Our target is ribosomal RNA small subunit methyltransferase A, from Ignavibacteriota.

Target sequence: MAIKSLKKFGQNYLIDRNIVQKMVRTLALKKSDSVLEIGPGKGFITKELVKAADSVTAVEIDTRVIEQLNKNFDNLIIHNKNITKINLEDLKLRPPIKVIGNIPFNITGDILFKLIENKKIISDAVLIVSLDIAKRITANYRTKEYGSLTVIMNYFATSKIIQKVSRNVFYPKPNIDSAILHLKFNKEEIKEIDNQFFIKVIKASFGNRRKTLNNSLRNSIFGHHDFNNSEISLSKRAEELELNDFLKLTRFIQELECKKQMK

Starting minibinder: MIDFDENLTEEEKEENMMVVIYFTDAFKEALKEAEGTPEEIGEAAIQELEDEGQDLAAKYFKYAVEYYKWLKSQ

Co-folded model of the target and the binder:
Amino acid sequence: MAIKSLKKFGQNYLIDRNIVQKMVRTLALKKSDSVLEIGPGKGFITKELVKAADSVTAVEIDTRVIEQLNKNFDNLIIHNKNITKINLEDLKLRPPIKVIGNIPFNITGDILFKLIENKKIISDAVLIVSLDIAKRITANYRTKEYGSLTVIMNYFATSKIIQKVSRNVFYPKPNIDSAILHLKFNKEEIKEIDNQFFIKVIKASFGNRRKTLNNSLRNSIFGHHDFNNSEISLSKRAEELELNDFLKLTRFIQELECKKQMK
Amino acid sequence: MIDFDENLTEEEKEENMMVVIYFTDAFKEALKEAEGTPEEIGEAAIQELEDEGQDLAAKYFKYAVEYYKWLKSQ
């Protein structure tokens, strides 16, 4: 079918106007807000954004849609770039930035970490993500969805599933359902925790879900340390720990790294 | 001219038209590749979408066929 020729670049266009309006309303935009749209595509969300805010900036990798977007939207600033490869500060948006997008499922992780890296200039984000990713981000501990993504996102942001979204509201239809995810970057920094080190500790801790924390850490980049004096029981699995436990673990390993460097 | 639901505001009709235009462009591409009248090709495409359970896309494609015919009558 000739319609299949529109499936290139992996984007499924959100054609349900009610879902678009729900995403935009969730951002509670004011005219003066700085808005970043990730992957405007055909501009279905963009149309609502330019009504709601005076300054809308978009990043779009698909060169084929750029000319039409510029023709359709006078107040749109569009960068033909890969969002995962750019420095967001180079977009010169006035903080705080509100982010919105219907993003390709294969780069969801990269986009989430891009937002984390830029949390100081971002107030919140409303994203379409796969339902599975949304469930992992918002999971409770001791559930099968609970993992490194859960802990990392909970450290940096408050996360909420706004609405489950049927695959039937997209064209082309994706293979999976999705959700509207709202992230608020309203968490204060913890001064004694290095954020990049925290991420490394969490990823190491979840390295093998079926093994104890001790086993996972010993098979990681931290495996050369002596963990005998840990306040956290390393006989537990990572899924049994909550954020505060991981903060204690991170402080412990940071101290071990610091003592080693002093030698 | 498209006969949208009478309860829609003019703004809502304009929002729907953006999606209709997207599918109208898809219909024009289908016409280049298929044999038959626009009506025959449109009906076949709509049926294919409905068979796949894509009722919302099928609805917009129906509007797109209608819009295409209106454009040709101008």
């Amino acid at each position: 079918m000739a319609i299949k020729s529109l499936k290139k670049f992996g984007q499924n266009y959100l054609i349900d106007r009610n879902i678009v309006q729900k995403m935009v309303r969730t951002l509670a935009l004011k005219k003066s807000d700085s808005v970043l749209e990730i992957g405007p595509g055909k501009g279905f969300i963009t149309k609502e954004l330019v009504k709601a805010a005076d300054s809308v900036t978009a990043v779009e990798i698909d060169t084929r849609v750029i000319e039409q977007l510029n023709k359709n939207f006078d107040n749109l600033i569009i960068h033909n770039k890969n969002i995962t490869k750019i420095n967001l500060e180079d977009l010169k948006l006035r903080p705080p930035i509100k982010v919105i997008g219907n993003i390709p499922f294969n780069i969801t992780g990269d986009i989430l970490f891009k937002l984390i890296e830029n949390k100081k200039i971002i107030s919140d984000a409303v994203l379409i993500v796969s339902l599975d990713i949304a469930k992992r981000i918002t999971a409770n501990y001791r559930t099968k969805e609970y993992g490194s993504l859960t802990v990392i996102m909970n450290y940096f942001a408050t996360s909420k599933i706004i609405q489950k979204v049927s695959r039937n509201v997209f064209y082309p239809k994706p293979n999976i359902d999705s959700a509207i995810l709202h992230l608020k970057f309203n968490k204060e920094e913890i001064k004694e925790i290095d954020n990049q080190f925290f991420i490394k500790v969490i990823k190491a801790s979840f390295g093998n879900r079926r093994k104890t924390l001790n086993n996972s850490l010993r098979n990681s980049i931290f495996g050369h340390h002596d963990f005998n004096n840990s306040e956290i029981s390393l006989s537990k699995r990572a899924e049994e720990l909550e954020l505060n436990d991981f903060l204690k673990l991170t402080r412990f390993i940071q101290e071990l790294e610091c003592k080693k460097q002093m030698k | 001219m498209i006969d949208f639901d009478e309860n829609l505001t003019e703004e809502e009709k304009e929002e729907n038209m953006m999606v209709v235009i997207y599918f109208t462009d898809a219909f024009k591409e289908a016409l280049k590749e298929a044999e038959g009248t626009p009506e025959e090709i449109g009906e076949a495409a709509i049926q294919e979408l409905e068979d796949e359970g894509q009722d919302l896309a099928a609805k917009y494609f129906k509007y797109a066929v209608e819009y295409y015919k209106w454009l040709k009558s101008q």

Every structure here, and every verdict on binding, comes from computation rather than measurement.

In round one we make two substitutions in the binder's first helix, p.Met18Arg and p.Phe23Tyr. Met18 rests against the target's Gly43, Phe44 and Lys47, and Phe23 against its Ile15 and Tyr171. Compared with the parent, meaning our best design so far, the pair is predicted to reduce affinity sharply. The variant cannot be placed reliably on the target. Both changes add polarity to largely hydrophobic contacts, so either could be responsible.

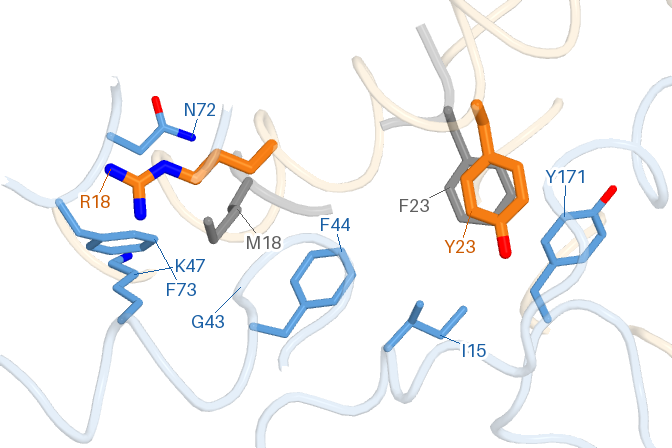
Here are p.Met18Arg and p.Phe23Tyr, old side chains gray and new ones orange, with target Ile15, Phe44, Lys47 and Tyr171 in blue. Each close-up shows one of several predicted models, with close polar atoms joined by dashes; a bond that most other predictions lack is treated as absent in the text.

Round two pairs p.Glu15Gln with p.Val19Glu on the same helix. Binder Glu15 hydrogen-bonds to target Gln21 and forms a salt bridge with Lys51, but lies near the target's negative Glu48. Val19 touches target Ile15 and Phe44. Judged against the parent, the pair confers greatly diminished predicted binding, and no dependable complex emerges. Burying a charge in the valine's place is a likely cause, though we cannot separate the two substitutions.

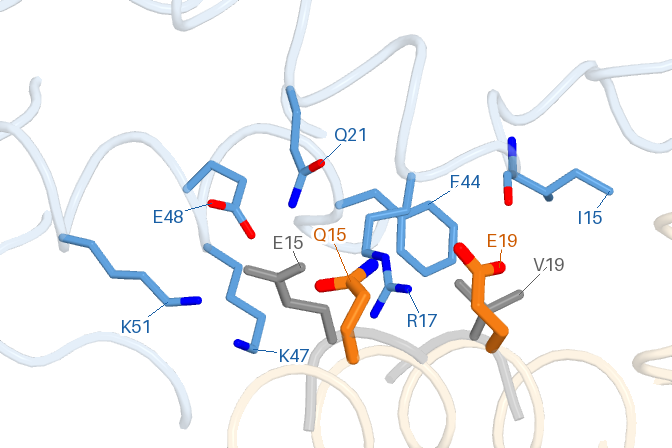
We see p.Glu15Gln and p.Val19Glu with target Ile15, Gln21, Phe44, Glu48 and Lys51.

Round three, p.Gly53Gln, changes a loop glycine that just grazes target Asn168. The computed verdict is a large loss, with the binder's position left uncertain. So faint a contact hardly explains this; perhaps the loop needs glycine's small size or backbone freedom.

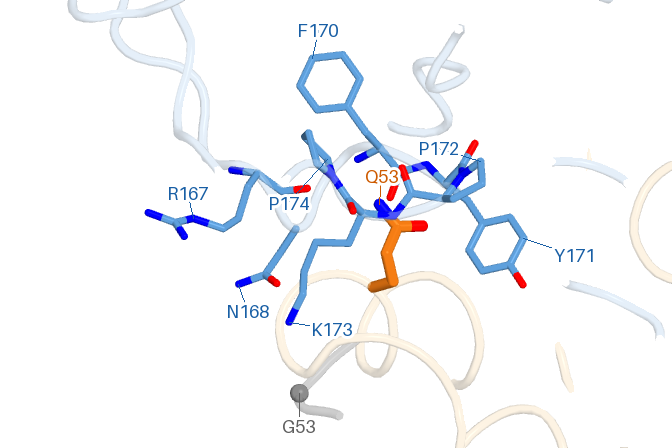
The p.Gly53Gln variant is laid onto the parent's pose, beside target Asn168, Tyr171 and Lys173.

Round four is p.Met18Asp alone, replacing the methionine that lies on target Gly43, Phe44 and Lys47. It weakens predicted binding. We have no trustworthy structure to inspect, but a short, charged aspartate probably cannot cover Phe44 as a long, nonpolar methionine does.

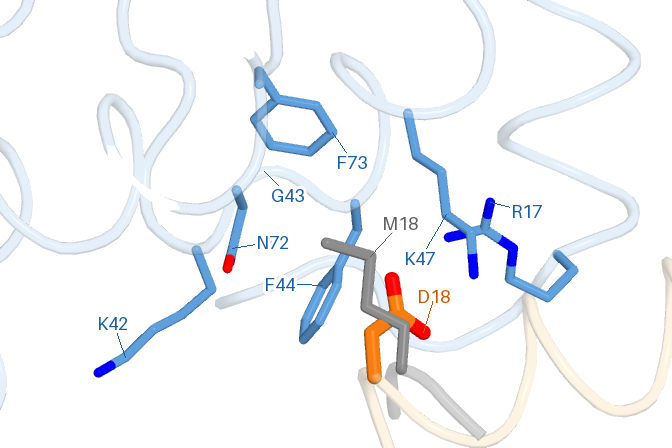
This is p.Met18Asp with target Gly43, Phe44 and Lys47.

Round five takes us to the second helix with p.Glu52Tyr, where the glutamate has a backbone hydrogen bond with target Lys173. This variant's modelled affinity is far lower than the parent's, and its docking is unresolved. A backbone bond says little about side-chain preference, although the ring may be hard to accommodate.

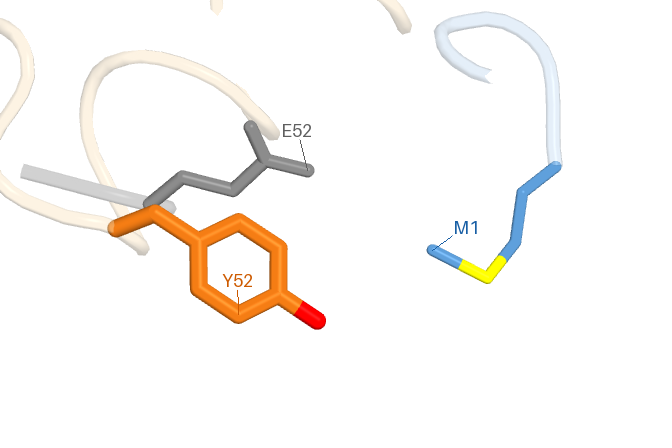
Here p.Glu52Tyr appears with target Met1.

Round six, p.Glu33Gly, alters a first-helix residue with no consistent target contact. It is predicted to preserve affinity, and we keep the parent. The glycine finds no steady partner either. Elsewhere, binder Ala26 picks up target Leu6 while binder Tyr22 loses target Tyr171, shifts that may offset each other.

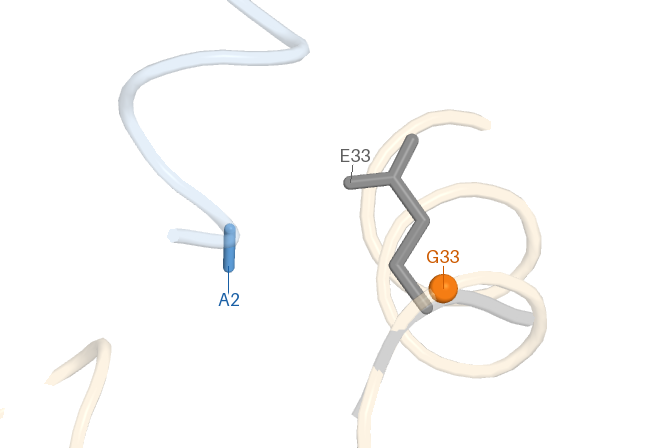
We see p.Glu33Gly with target Ala2.

Round seven is p.Asn16Asp, at another first-helix position without a lasting contact. Against the parent, it confers improved predicted binding, so we carry it forward. The aspartate forms a salt bridge with target Arg17. Binder Glu12 now also touches and pairs with that arginine, and binder Glu15 settles against target Glu48. Two carboxylates a helical turn apart plausibly hold the positive arginine between them.

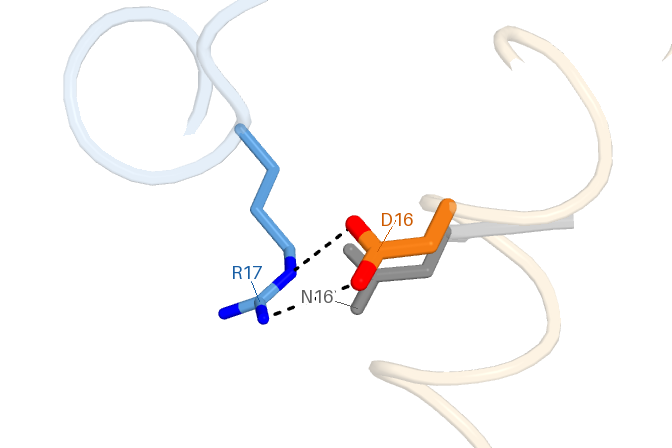
This view shows p.Asn16Asp and target Arg17.

Round eight, p.Gln54Tyr, replaces a loop glutamine lying against target Tyr171 and Lys173. The prediction is a large loss, with no convincing bound arrangement. This stretch of the binder may have little room for an aromatic ring.

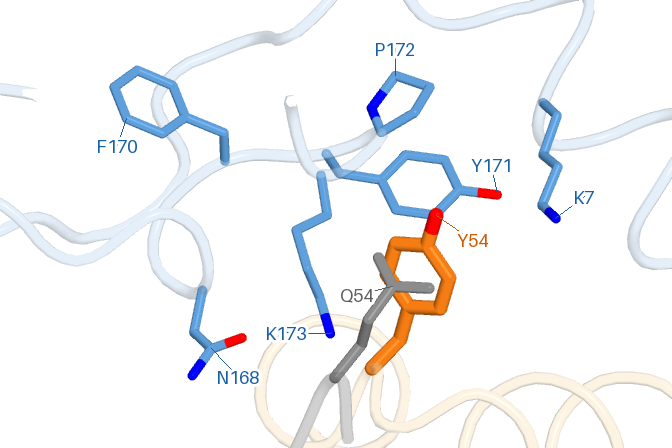
Here is p.Gln54Tyr with target Tyr171, Pro172 and Lys173.

Round nine is p.Glu33Phe. In the current parent, Glu33 forms a salt bridge with target Lys8. The substitution weakens modelled binding. Phenylalanine makes no steady contact, and binder Ala26 loses one with target Phe9. Since glycine is tolerated in the earlier parent, which lacks the bridge, the cost may come from breaking that charge pair or from adding bulk.

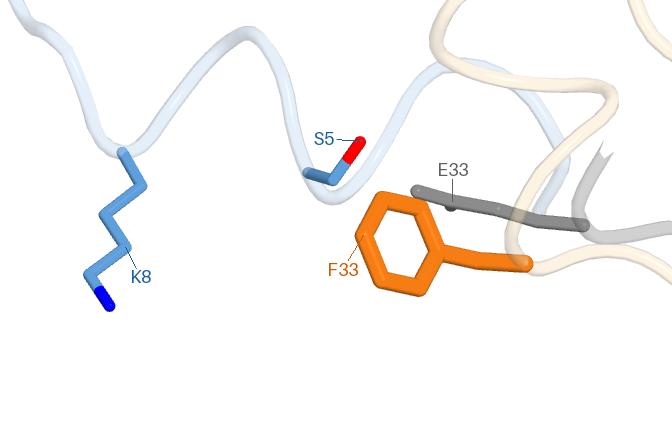
We see p.Glu33Phe with target Ser5 and Lys8.

Round ten brings p.Leu56Val to the third helix, where leucine reaches target Ile15, Asp16 and Val169. Expected affinity is lower than the parent's. Of those partners, valine keeps only Ile15, although binder Gln54 gains a hydrogen bond to the backbone of target Lys173. Valine seems too short to fill the space.

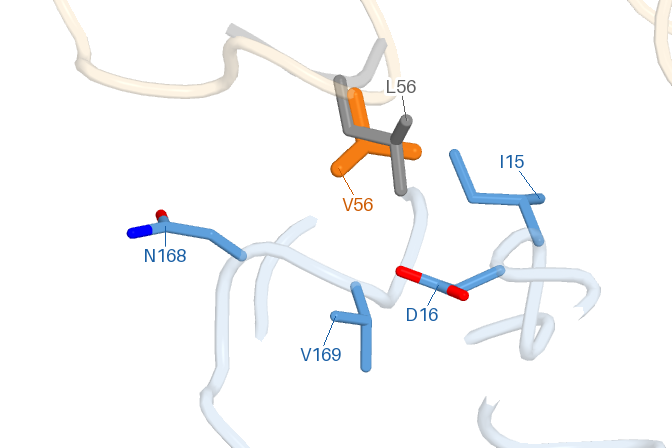
This is p.Leu56Val with target Ile15, Asp16 and Val169.

Round eleven combines p.Glu15Asn and p.Met18Asn. Glu15 currently touches target Arg17 and Glu48 and bonds with Gln21 and Lys51, while Met18 covers target Gly43, Phe44 and Lys47. The pair is predicted to reduce affinity relative to the parent. Asn15 hydrogen-bonds to target Glu48, but Asn18 retains only target Lys47. Uncovering Phe44 may outweigh the new bond, which would fit the result for aspartate at 18.

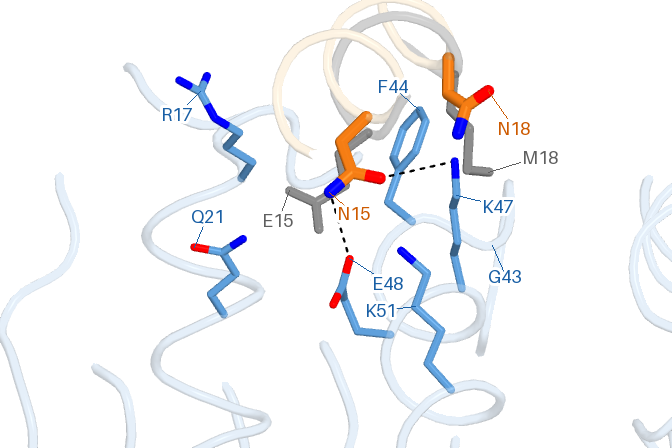
Here are p.Glu15Asn and p.Met18Asn with target Phe44, Lys47 and Glu48.

Round twelve joins p.Glu11Asp with p.Glu15Ser. Both first-helix glutamates form salt bridges with target Lys51, and Glu15 still sits against target Glu48. Together the substitutions confer greatly improved predicted binding, giving us a new parent. Asp11 pairs with both target Lys47 and Lys51 and has a backbone hydrogen bond with Lys47, though it too is near Glu48. Ser15 touches target Arg17 and Lys47 and hydrogen-bonds to Lys47 and Glu48. Trading a repulsion for hydrogen bonds and engaging a second lysine could both help, so neither substitution gets sole credit.

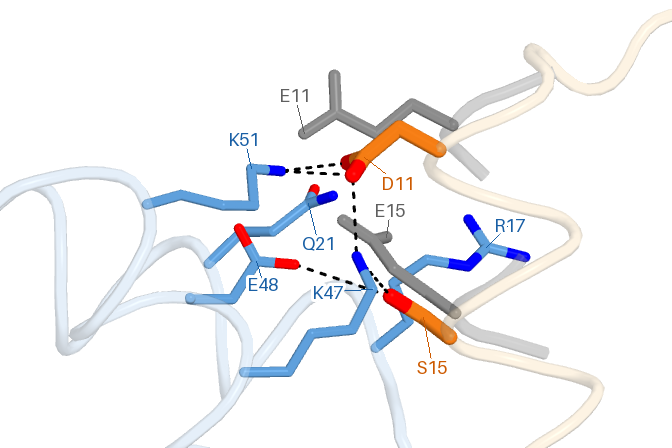
We see p.Glu11Asp and p.Glu15Ser with target Arg17, Lys47, Glu48 and Lys51.

Round thirteen, p.Leu56Ala, changes the leucine now resting on target Ile15 and Asp16. The computed result is a large loss. Alanine only brushes target Ile15 and Asn168. Taken with valine, this suggests that the cost grows as the side chain shrinks.

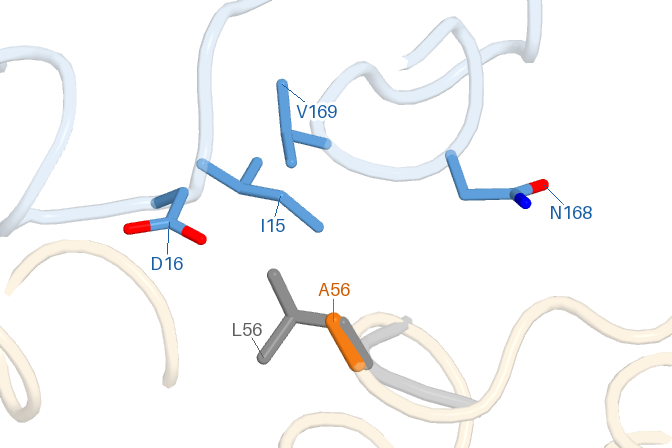
This is p.Leu56Ala with target Ile15, Asp16 and Asn168.

Round fourteen couples p.Asp11Tyr with p.Phe23Tyr. Asp11 holds target Lys47 and Lys51, and Phe23 meets target Ile15 and Tyr171. The pair severely weakens predicted binding, leaving no reliable placement. Losing the charge at 11 could explain it, as could burying a hydroxyl at 23. Both variants carrying Tyr23 fare badly, but neither tests it alone.

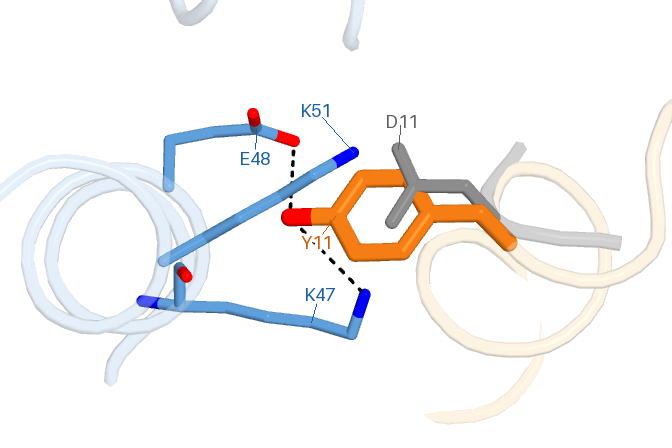
Here p.Asp11Tyr appears with target Lys47, Glu48 and Lys51.

Round fifteen is p.Ala26Ile, at a first-helix alanine touching target Leu6. Modelled affinity is higher than the parent's, and we keep the substitution. Isoleucine reaches both Leu6 and Tyr171 of the target. Binder Tyr22 gains a hydrogen bond to the backbone of Tyr171, while binder Gln54 loses contact with that residue. The larger hydrophobic side chain probably fills space that alanine leaves open.

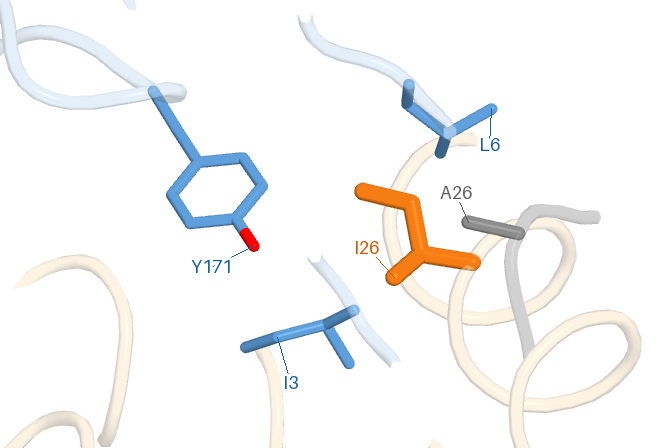
We see p.Ala26Ile with target Ile3, Leu6 and Tyr171.

Our best design overall therefore carries p.Glu11Asp, p.Glu15Ser, p.Asn16Asp and p.Ala26Ile. It is predicted to bind far better than the start, with a confidently modelled interface.

Its sequence: MIDFDENLTEDEKESDMMVVIYFTDIFKEALKEAEGTPEEIGEAAIQELEDEGQDLAAKYFKYAVEYYKWLKSQ

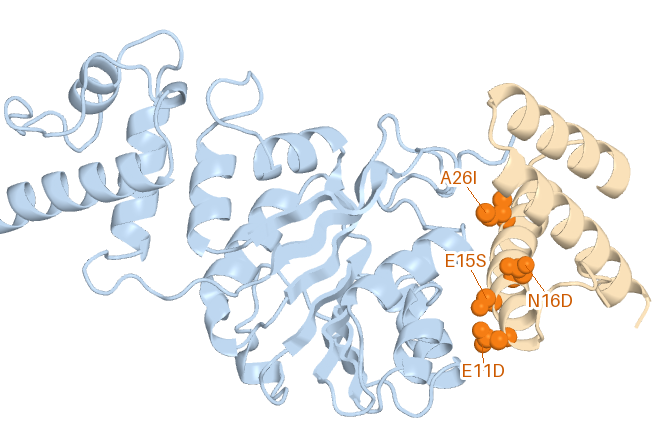
The whole complex shows the target in pale blue, the binder in pale orange and the substituted side chains as orange spheres.

So what does this target want? The predictions favor a hydrophobic center, with binder Met18, Val19, Tyr22, Phe23 and Ile26 covering target Phe44, Ile15, Tyr171 and Leu6, and a side chain with leucine's reach at binder position 56. Beside that center, they favor acidic residues at binder positions 12 and 16 for target Arg17. They also favor a short acid at 11 together with a small hydrogen-bonding residue at 15, facing target Lys47, Glu48 and Lys51.

They argue against putting charged or small polar residues into the center, shortening Leu56, or adding bulk at binder positions 33 and 52 through 54.